# Tuning a minibinder against a GntR family regulator

The target is a GntR family transcriptional regulator, or possibly one domain of it, from a Planctomycetota bacterium.

Target sequence: MLLRVDPRSGEPLFEQLVFQVKRAVAEGTLSSGDKLPSVRELARQLSINPNTVVRAIETLERDGVIVRRQGAGCFVSDRPSELAAKERRTRLERLVTKAVTEAFHLGFGPLEIREAMEQRLDALDVKQRKTR

The 63-residue starting minibinder: MTFEELKAKAERLMKRFRESGNRSQLEFVIRIYEFARDDPDDIELGLEMLEQIEREADEEESQ

Modelled complex:
Amino acid sequence: MLLRVDPRSGEPLFEQLVFQVKRAVAEGTLSSGDKLPSVRELARQLSINPNTVVRAIETLERDGVIVRRQGAGCFVSDRPSELAAKERRTRLERLVTKAVTEAFHLGFGPLEIREAMEQRLDALDVKQRKTR
Amino acid sequence: MTFEELKAKAERLMKRFRESGNRSQLEFVIRIYEFARDDPDDIELGLEMLEQIEREADEEESQ
């Protein structure tokens, strides 16, 4: 798995790392039970401060994306089994509302938003089928 | 560079920062202890980070 961060993107480096791990899980390049690289390895690979990596790992754990196993490291969790169906639906609705609202502020309309969403869903579905 | 060496230094720094009221450094030392406890590959890095925290704290006291 090749991770990259861009110090000039305007986004905090730890948020970039969190997003890239979440995307790898969604795309299937990281699966439930896979081990993440150590803090040392991630900081070395990305040439970033270990404190940034620690913060990213804490965020991923709080979000339920990973679990820590003492003495063995951090592993990708099976998040869907940990939440009630109503809570998952509420989170989905909030995410979609935020995305649509921000797309509107950028000047996009409903057809453009639908097309963008369909393209992202198609990309994820194709990747998941290939990693099977 | 063993986990027991890291643990001993972390405990000393936790006591030091708790007594001085330096909550931000206390929390940071706790985080270093936790990631080194969780993954043996991180023990050496954790110890290096604790040593730097100790040096910085010693320098502040000498000013």
């Amino acid at each position: 798995m090749l991770l990259r961060v861009d110090p000039r993107s305007g986004e905090p480096l730890f948020e970039q790392l969190v997003f890239q791990v979440k995307r790898a899980v969604a795309e299937g390049t990281l699966s439930s039970g896979d081990k993440l690289p150590s803090v040392r390895e991630l900081a070395r690979q990305l040439s970033i401060n270990p404190n940034t990596v620690v913060r990213a790992i804490e965020t991923l754990e709080r979000d339920g994306v990973i679990v820590r196993r003492q003495g063995a490291g951090c592993f990708v969790s099976d998040r869907p089994s940990e939440l009630a169906a109503k809570e998952r639906r509420t989170r989905l609705e909030r995410l979609v509302t935020k995305a649509v609202t921000e797309a509107f502020h950028l000047g996009f309309g409903p057809l453009e938003i639908r097309e963008a969403m369909e393209q992202r869903l198609d990309a994820l579905d194709v990747k998941q089928r290939k990693t099977r | 560079m063993t986990f027991e060496e890291l643990k001993a230094k972390a405990e000393r720094l936790m006591k030091r920062f708790r007594e001085s009221g330096n909550r931000s450094q206390l929390e940071f030392v706790i985080r270093i202890y936790e990631f080194a406890r969780d993954d043996p590959d991180d023990i050496e890095l954790g110890l290096e980070m604790l040593e730097q925290i100790e040096r910085e704290a010693d320098e502040e006291e000498s000013q």

The site on the target spans helix residues V39, R40, P50, N51, V54, E58 and E61, strand residues R68, R69, A72 and G73, and loop residues K35, S38, Q70 and G71.

Every structure and binding verdict here is a computed prediction, not a measurement. Each round makes swaps in the working design, meaning the best binder so far.

## Round 1: D42→R/L45→M

Q: The starting design has no dependable docking position, so the contacts of these helix 3 residues are unknown. Give me a call on D42→R/L45→M: keep, cut, or indifferent?

A: Cut; predicted binding worsens. The variant's placement is also uncertain, so no contact explains why.

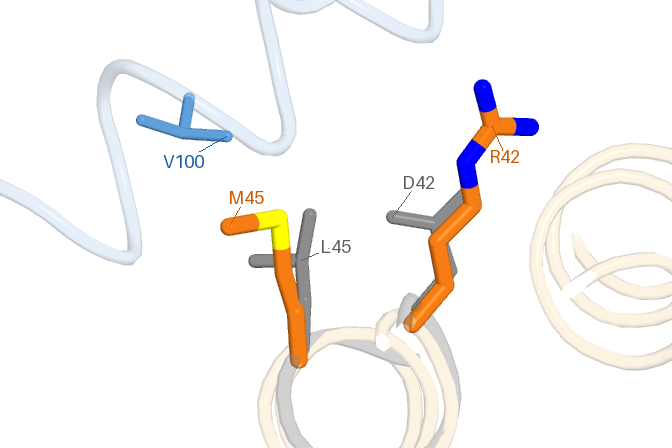
D42→R/L45→M near target V100, with the old binder laid onto the new pose, old side chains gray, new ones orange and target residues blue. These views use one predicted model apiece and draw its polar contacts as dashes; the text counts only contacts that most of the models share.

## Round 2: R31→A

Q: Binder R31, on helix 2, has no established partner. Does R31→A weaken or strengthen the modelled grip?

A: Neither; the modelled grip is essentially unchanged, and the working design keeps R31. The alanine just grazes target V54, perhaps too lightly to matter.

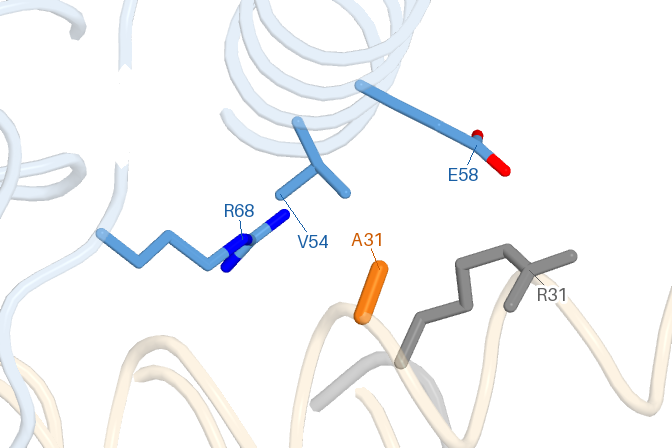
R31→A with target V54, E58 and R68.

## Round 3: R37→D/D38→Q/D41→Q

Q: These swaps alter charges on helices 2 and 3, where contacts are undefined. Is the R37→D/D38→Q/D41→Q variant expected to bind better or worse than the working design?

A: Worse; expected binding drops. Without a reliable pose, no single swap can be blamed.

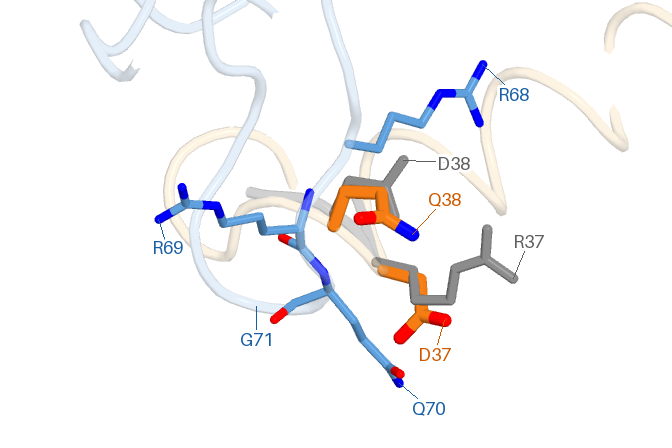
R37→D/D38→Q with target R68, R69, Q70 and G71.

## Round 4: R31→K/D39→N

Q: Binder D39 links helices 2 and 3 and, like R31, has no known partner. Following R31→K/D39→N, how does the binder compare with the working design?

A: It is predicted to bind worse. Lysine preserves a charge and asparagine removes one, but the uncertain docking offers no explanation.

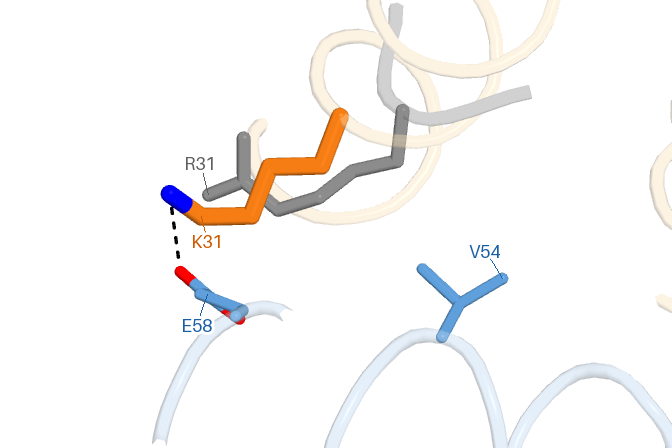
R31→K with target V54 and E58.

## Round 5: D41→T/L45→Y

Q: Neither of these helix 3 residues has assignable contacts. What is the call on D41→T/L45→Y: keep, cut, or indifferent?

A: Cut; computed binding worsens. Lost charge or added bulk could be responsible, but there is no trustworthy pose to check.

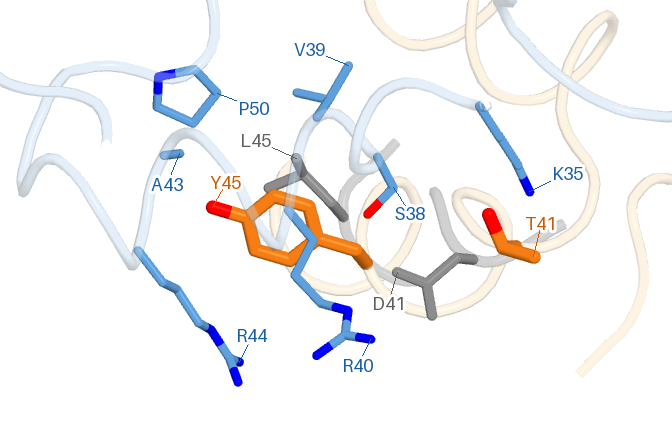
D41→T/L45→Y with target residues including S38, V39, R40 and P50.

## Round 6: M49→S

Q: Binder M49 lies further along helix 3, its partners unknown. Does M49→S loosen or tighten the predicted hold?

A: It loosens the predicted hold. Docking stays unresolved, though this lone swap suggests that methionine's longer, nonpolar side chain is useful.

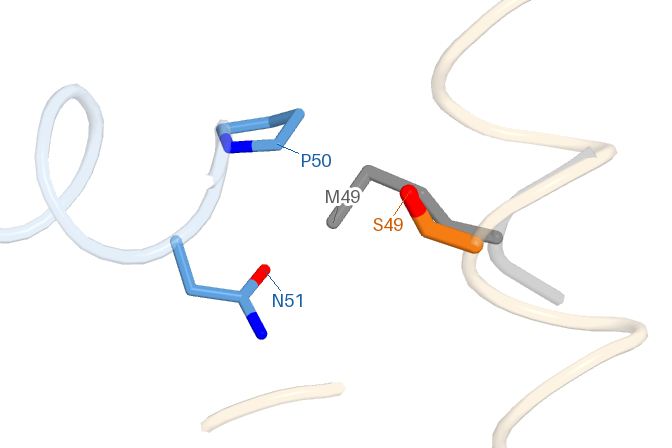
M49→S with target P50 and N51.

## Round 7: D42→E

Q: D42→E lengthens a helix 3 acid whose contacts are undefined. Should we expect better or worse binding?

A: Worse; expected binding falls. The charge is unchanged, so reach or shape probably matters, although no firm pose confirms it.

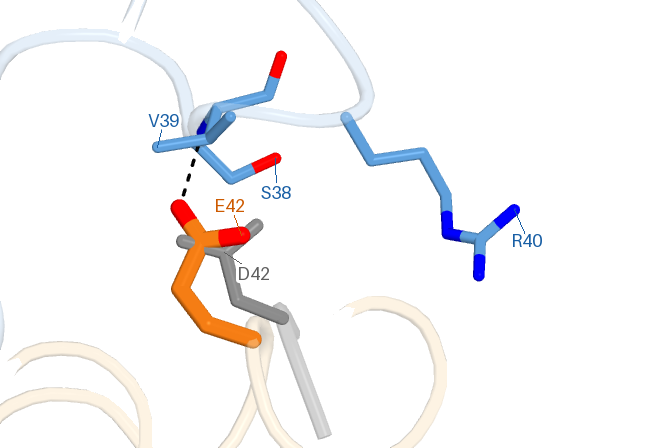
D42→E with target S38, V39 and R40.

## Round 8: R31→N/E34→L/D38→Q

Q: These charged helix 2 residues have no settled partners. After R31→N/E34→L/D38→Q neutralizes them, how does the binder compare?

A: It binds worse than the working design in the model. Its placement is too doubtful to supply a reason.

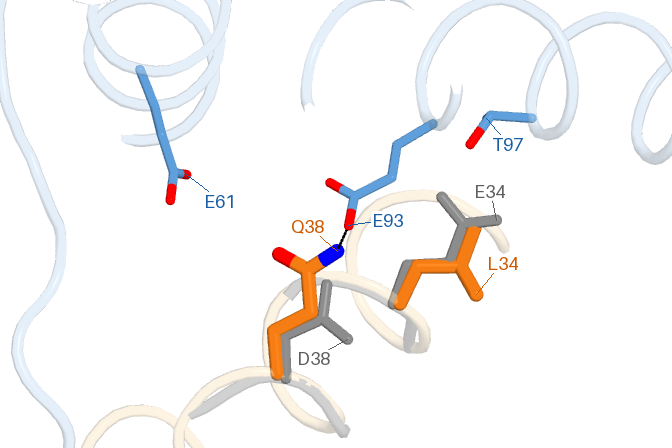
E34→L/D38→Q near target E61, E93 and T97, with the old binder laid onto the new pose.

## Round 9: R37→S/P40→T/E44→D

Q: These residues flank the turn between helices 2 and 3, with contacts still unknown. Keep, cut, or indifferent on R37→S/P40→T/E44→D?

A: Cut; predicted binding declines. Proline often suits the start of a helix, so losing it may hurt, but no dependable contacts support this.

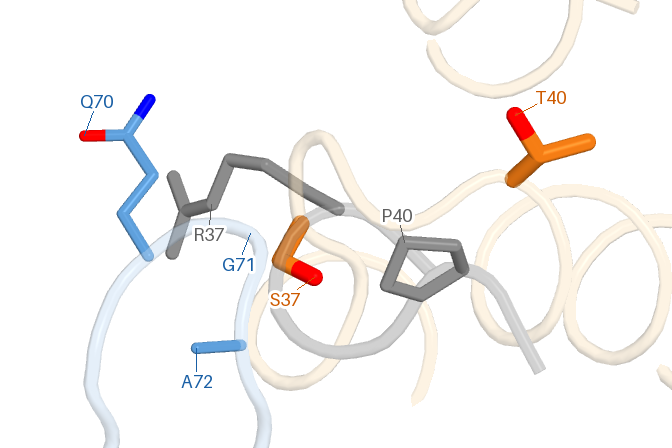
R37→S/P40→T with target Q70, G71 and A72.

## Round 10: R31→A/M49→W

Q: R31→A/M49→W shrinks a helix 2 side chain and enlarges one on helix 3, neither with known contacts. Does the computed grip weaken or strengthen?

A: The computed grip weakens, and no clear pose emerges. Since R31→A alone is neutral, the bulky tryptophan is the likelier cause.

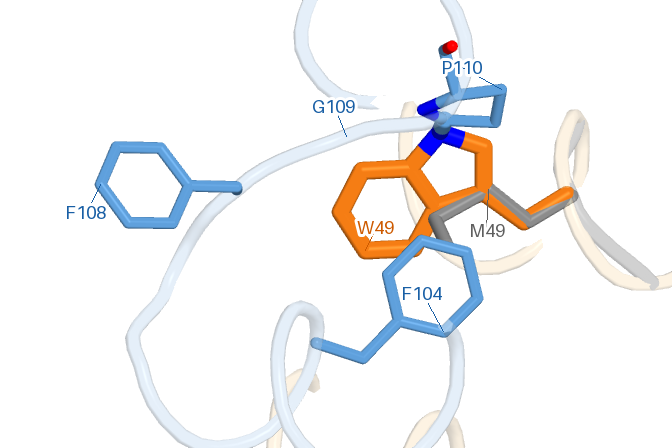
M49→W near target F104, F108, G109 and P110, with the old binder laid onto the new pose.

## Round 11: E34→R

Q: The working design is still the starting sequence, where E34 on helix 2 has no defined partner. Is the E34→R variant predicted to bind better or worse?

A: Better; predicted binding improves, and this becomes the working design. The binder now has a defined pose, with R34 brushing target R68. That faint contact between like charges does not explain the gain, though removing an acid may ease the approach to target E58 and E61.

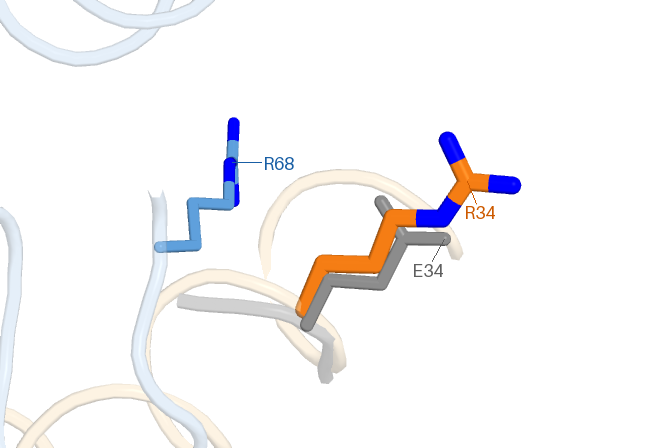
E34→R with target R68.

## Round 12: Y33→R/R37→Q

Q: On helix 2, Y33 makes no consistent target contact, while R37 rests against target Q70 and shares a backbone hydrogen bond with G71. Following Y33→R/R37→Q, how does the binder compare?

A: It is predicted to bind far worse, and its docking becomes uncertain. Tyrosine may support the binder's own fold, but the swaps cannot be separated.

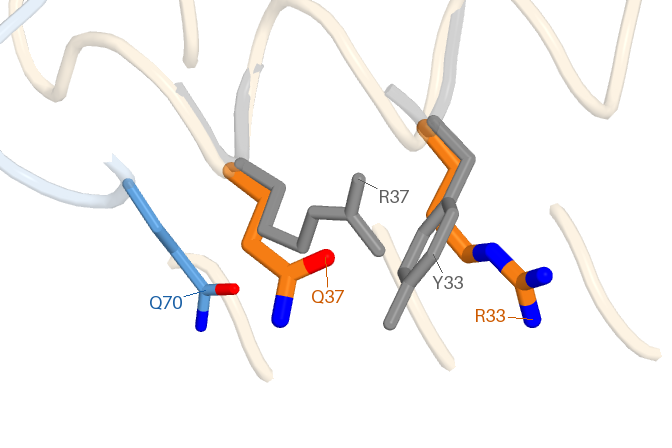
Y33→R/R37→Q with target Q70.

## Round 13: F35→R/P40→N/D41→I

Q: Helix 2's F35 covers target V39 and V54. On helix 3, P40 meets target G71, while D41 hydrogen-bonds to target S38 and pairs with R40, close to the target's acidic E41. Your call on F35→R/P40→N/D41→I?

A: Cut; modelled binding worsens sharply, and the defined pose is lost. Putting charge on a nonpolar patch, removing the proline and erasing a salt bridge could each contribute.

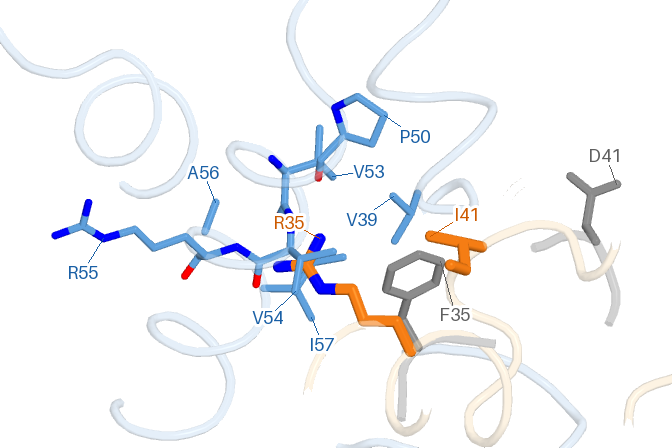
F35→R/D41→I near target V39, P50 and V54, with the variant laid onto the earlier pose.

## Round 14: F28→R/F35→M/D38→A

Q: Along helix 2, F28 touches target N51, and F35 touches target V39 and V54. Binder D38 forms a salt bridge with target R68 and backbone hydrogen bonds with G71, A72 and G73. Does F28→R/F35→M/D38→A weaken or strengthen the predicted grip?

A: It strengthens the predicted grip, and all three swaps join the working design. R28 only skims target N51, M35 retains target V39, and binder M49 now reaches N51. A38 still leans on target R68 and keeps the backbone bonds. The salt bridge appears dispensable, and smaller side chains may let the helix seat better, but no swap earns individual credit.

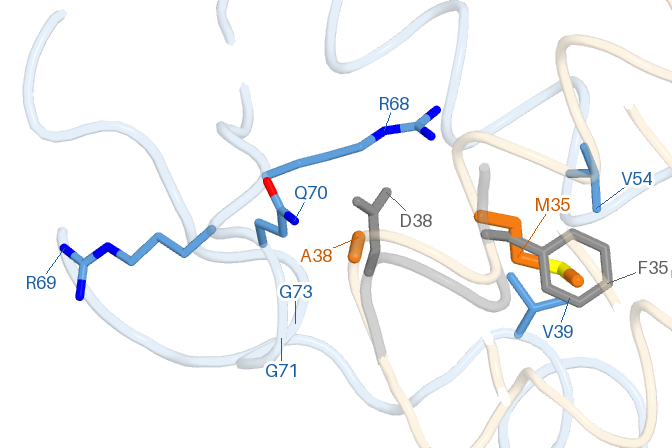
F35→M/D38→A with target residues including V39, V54, R68 and G71.

## Round 15: A38→Y

Q: Binder A38 ends helix 2 against target R68, its backbone bonded to G71 through G73. Would the A38→Y variant be expected to bind better or worse?

A: Worse; expected binding drops. Tyrosine keeps those interactions and adds contact with target R69 and Q70, so lost contacts are not the explanation. Its ring may crowd a spot where the two backbones come close.

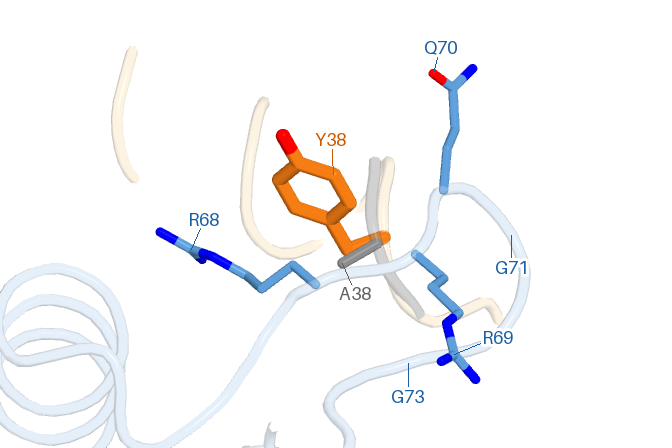
A38→Y with target R68, R69, Q70, G71 and G73.

## Round 16: M35→V/D42→E

Q: Helix 2's M35 touches target V39. Helix 3's D42 nestles against target S38 and V39, hydrogen-bonding to the backbone of V39 and R40. After M35→V/D42→E, how does the binder compare?

A: Its computed binding is far worse. V35 contacts target V54 instead, and E42 loses the bond to target R40. Binder R37 loses its bond to target G71, and binder D41 leaves S38. Binder E48 gains a salt bridge with target R40, but binder R31 meets the target's like-charged R55. The longer acid may displace the interface, consistent with round 7, although valine could share the blame.

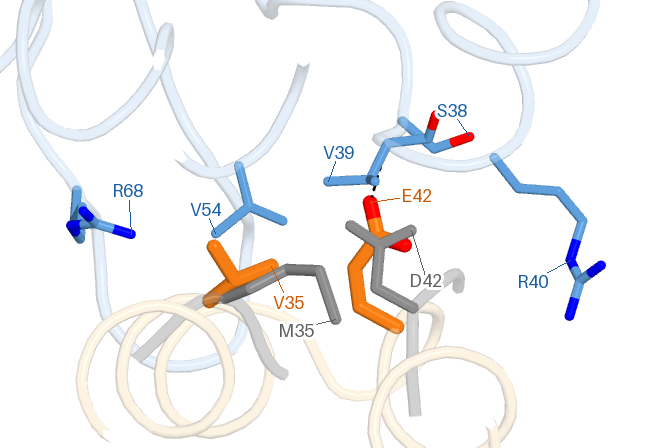
M35→V/D42→E with target S38, V39, R40, V54 and R68.

## Round 17: A38→L/D39→E

Q: Binder A38 lies against target R68, and the loop residue D39 pairs with target K35 and touches G73. Keep, cut, or indifferent on A38→L/D39→E?

A: Cut; predicted binding falls steeply. L38 keeps the backbone bonds and adds target R69, while E39 holds target K35 but shifts from G73 to S38. Binder P40 and D41 lose target G71 and S38, respectively. Together, the larger side chains probably unseat the turn.

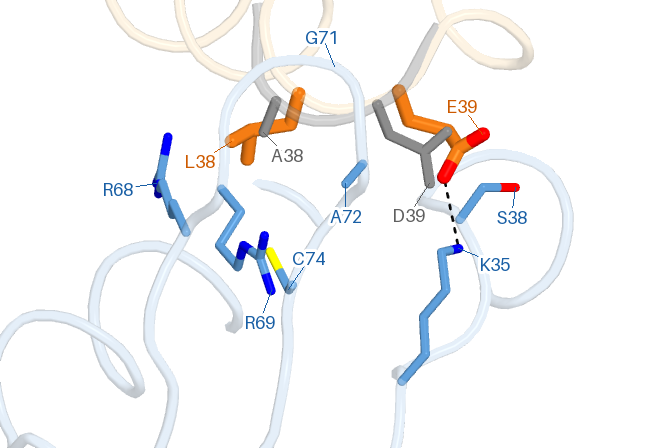
A38→L/D39→E with target residues including K35, S38, R68 and R69.

## Round 18: R34→F/D39→P/L45→H

Q: Helix 2's R34 has a backbone hydrogen bond with target R68, the loop's D39 pairs with target K35, and helix 3's L45 sits against target V39, R40 and P50. Does R34→F/D39→P/L45→H weaken or strengthen the modelled hold?

A: It greatly weakens the modelled hold, leaving no reliable pose. Lost charges, a constrained loop and a more polar side chain at position 45 are all plausible causes.

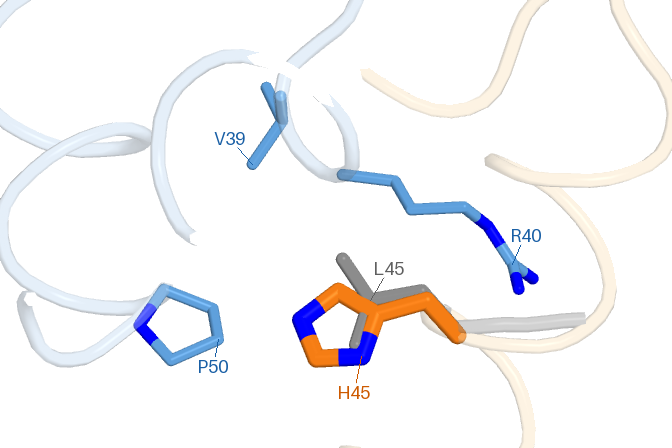
L45→H near target V39, R40 and P50, with the variant laid onto the earlier pose.

## Round 19: R31→A/R37→E

Q: On helix 2, R31 touches target V54 and forms a salt bridge with E58, while R37 contacts target Q70 and the G71 backbone. Is the R31→A/R37→E variant predicted to bind better or worse?

A: Better; predicted binding improves, and both swaps are kept. A31 still touches target E58, and E37 preserves the Q70 and G71 contacts. Binder R34 gains a salt bridge with target E61 and settles against R68 despite their like charges. Less positive charge on helix 2 may help it approach R68, but neither swap is tested alone in this background.

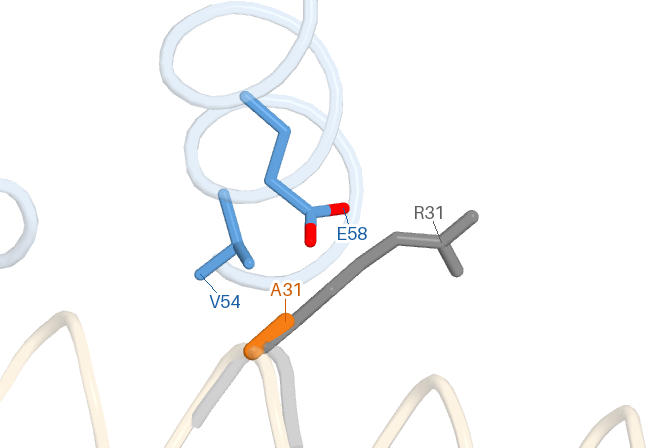
R31→A with target V54 and E58.

## The resulting design

The best design overall carries F28→R/R31→A/E34→R/F35→M/R37→E/D38→A. It is predicted to bind far better than the start, with a confidently modelled interface.

Final sequence: MTFEELKAKAERLMKRFRESGNRSQLERVIAIYRMAEADPDDIELGLEMLEQIEREADEEESQ

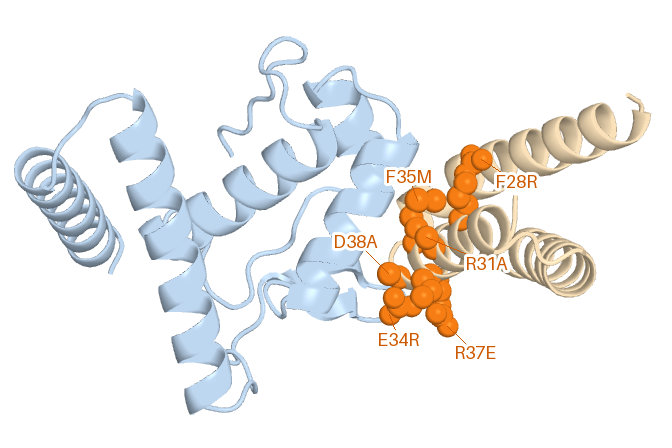
The final complex, with the target pale blue, the binder pale orange and side chains that differ from the start as orange spheres.

## What this target wants

The predictions favor a binder whose helix 2 ends closely against target G71 through G73, with backbone hydrogen bonds from positions 37 and 38. Alanine suits position 38, and glutamate is accepted at 37. Arginine is favored at 34, where it can reach target E61; it is the only improvement isolated by a single swap. Methionine at 35 covers target V39, though it arrives alongside other swaps, as do R28 and A31.

In the loop and helix 3, the predictions favor the original residues. Short acids fit best among those tried: D39 for target K35, D41 for target S38 and R40, and D42 for the backbone of target V39 and R40. Binder P40 meets target G71, while nonpolar L45 and M49 cover the surface around target V39, P50 and N51.

The models argue against bulk at 38, a longer acid at 42 and serine at 49. With less certainty, because the swaps come in groups, they also disfavor tryptophan at 49, charge at 35 and replacing D39, P40, D41 or L45. Preserving the close backbone fit appears to matter more than adding side-chain contacts.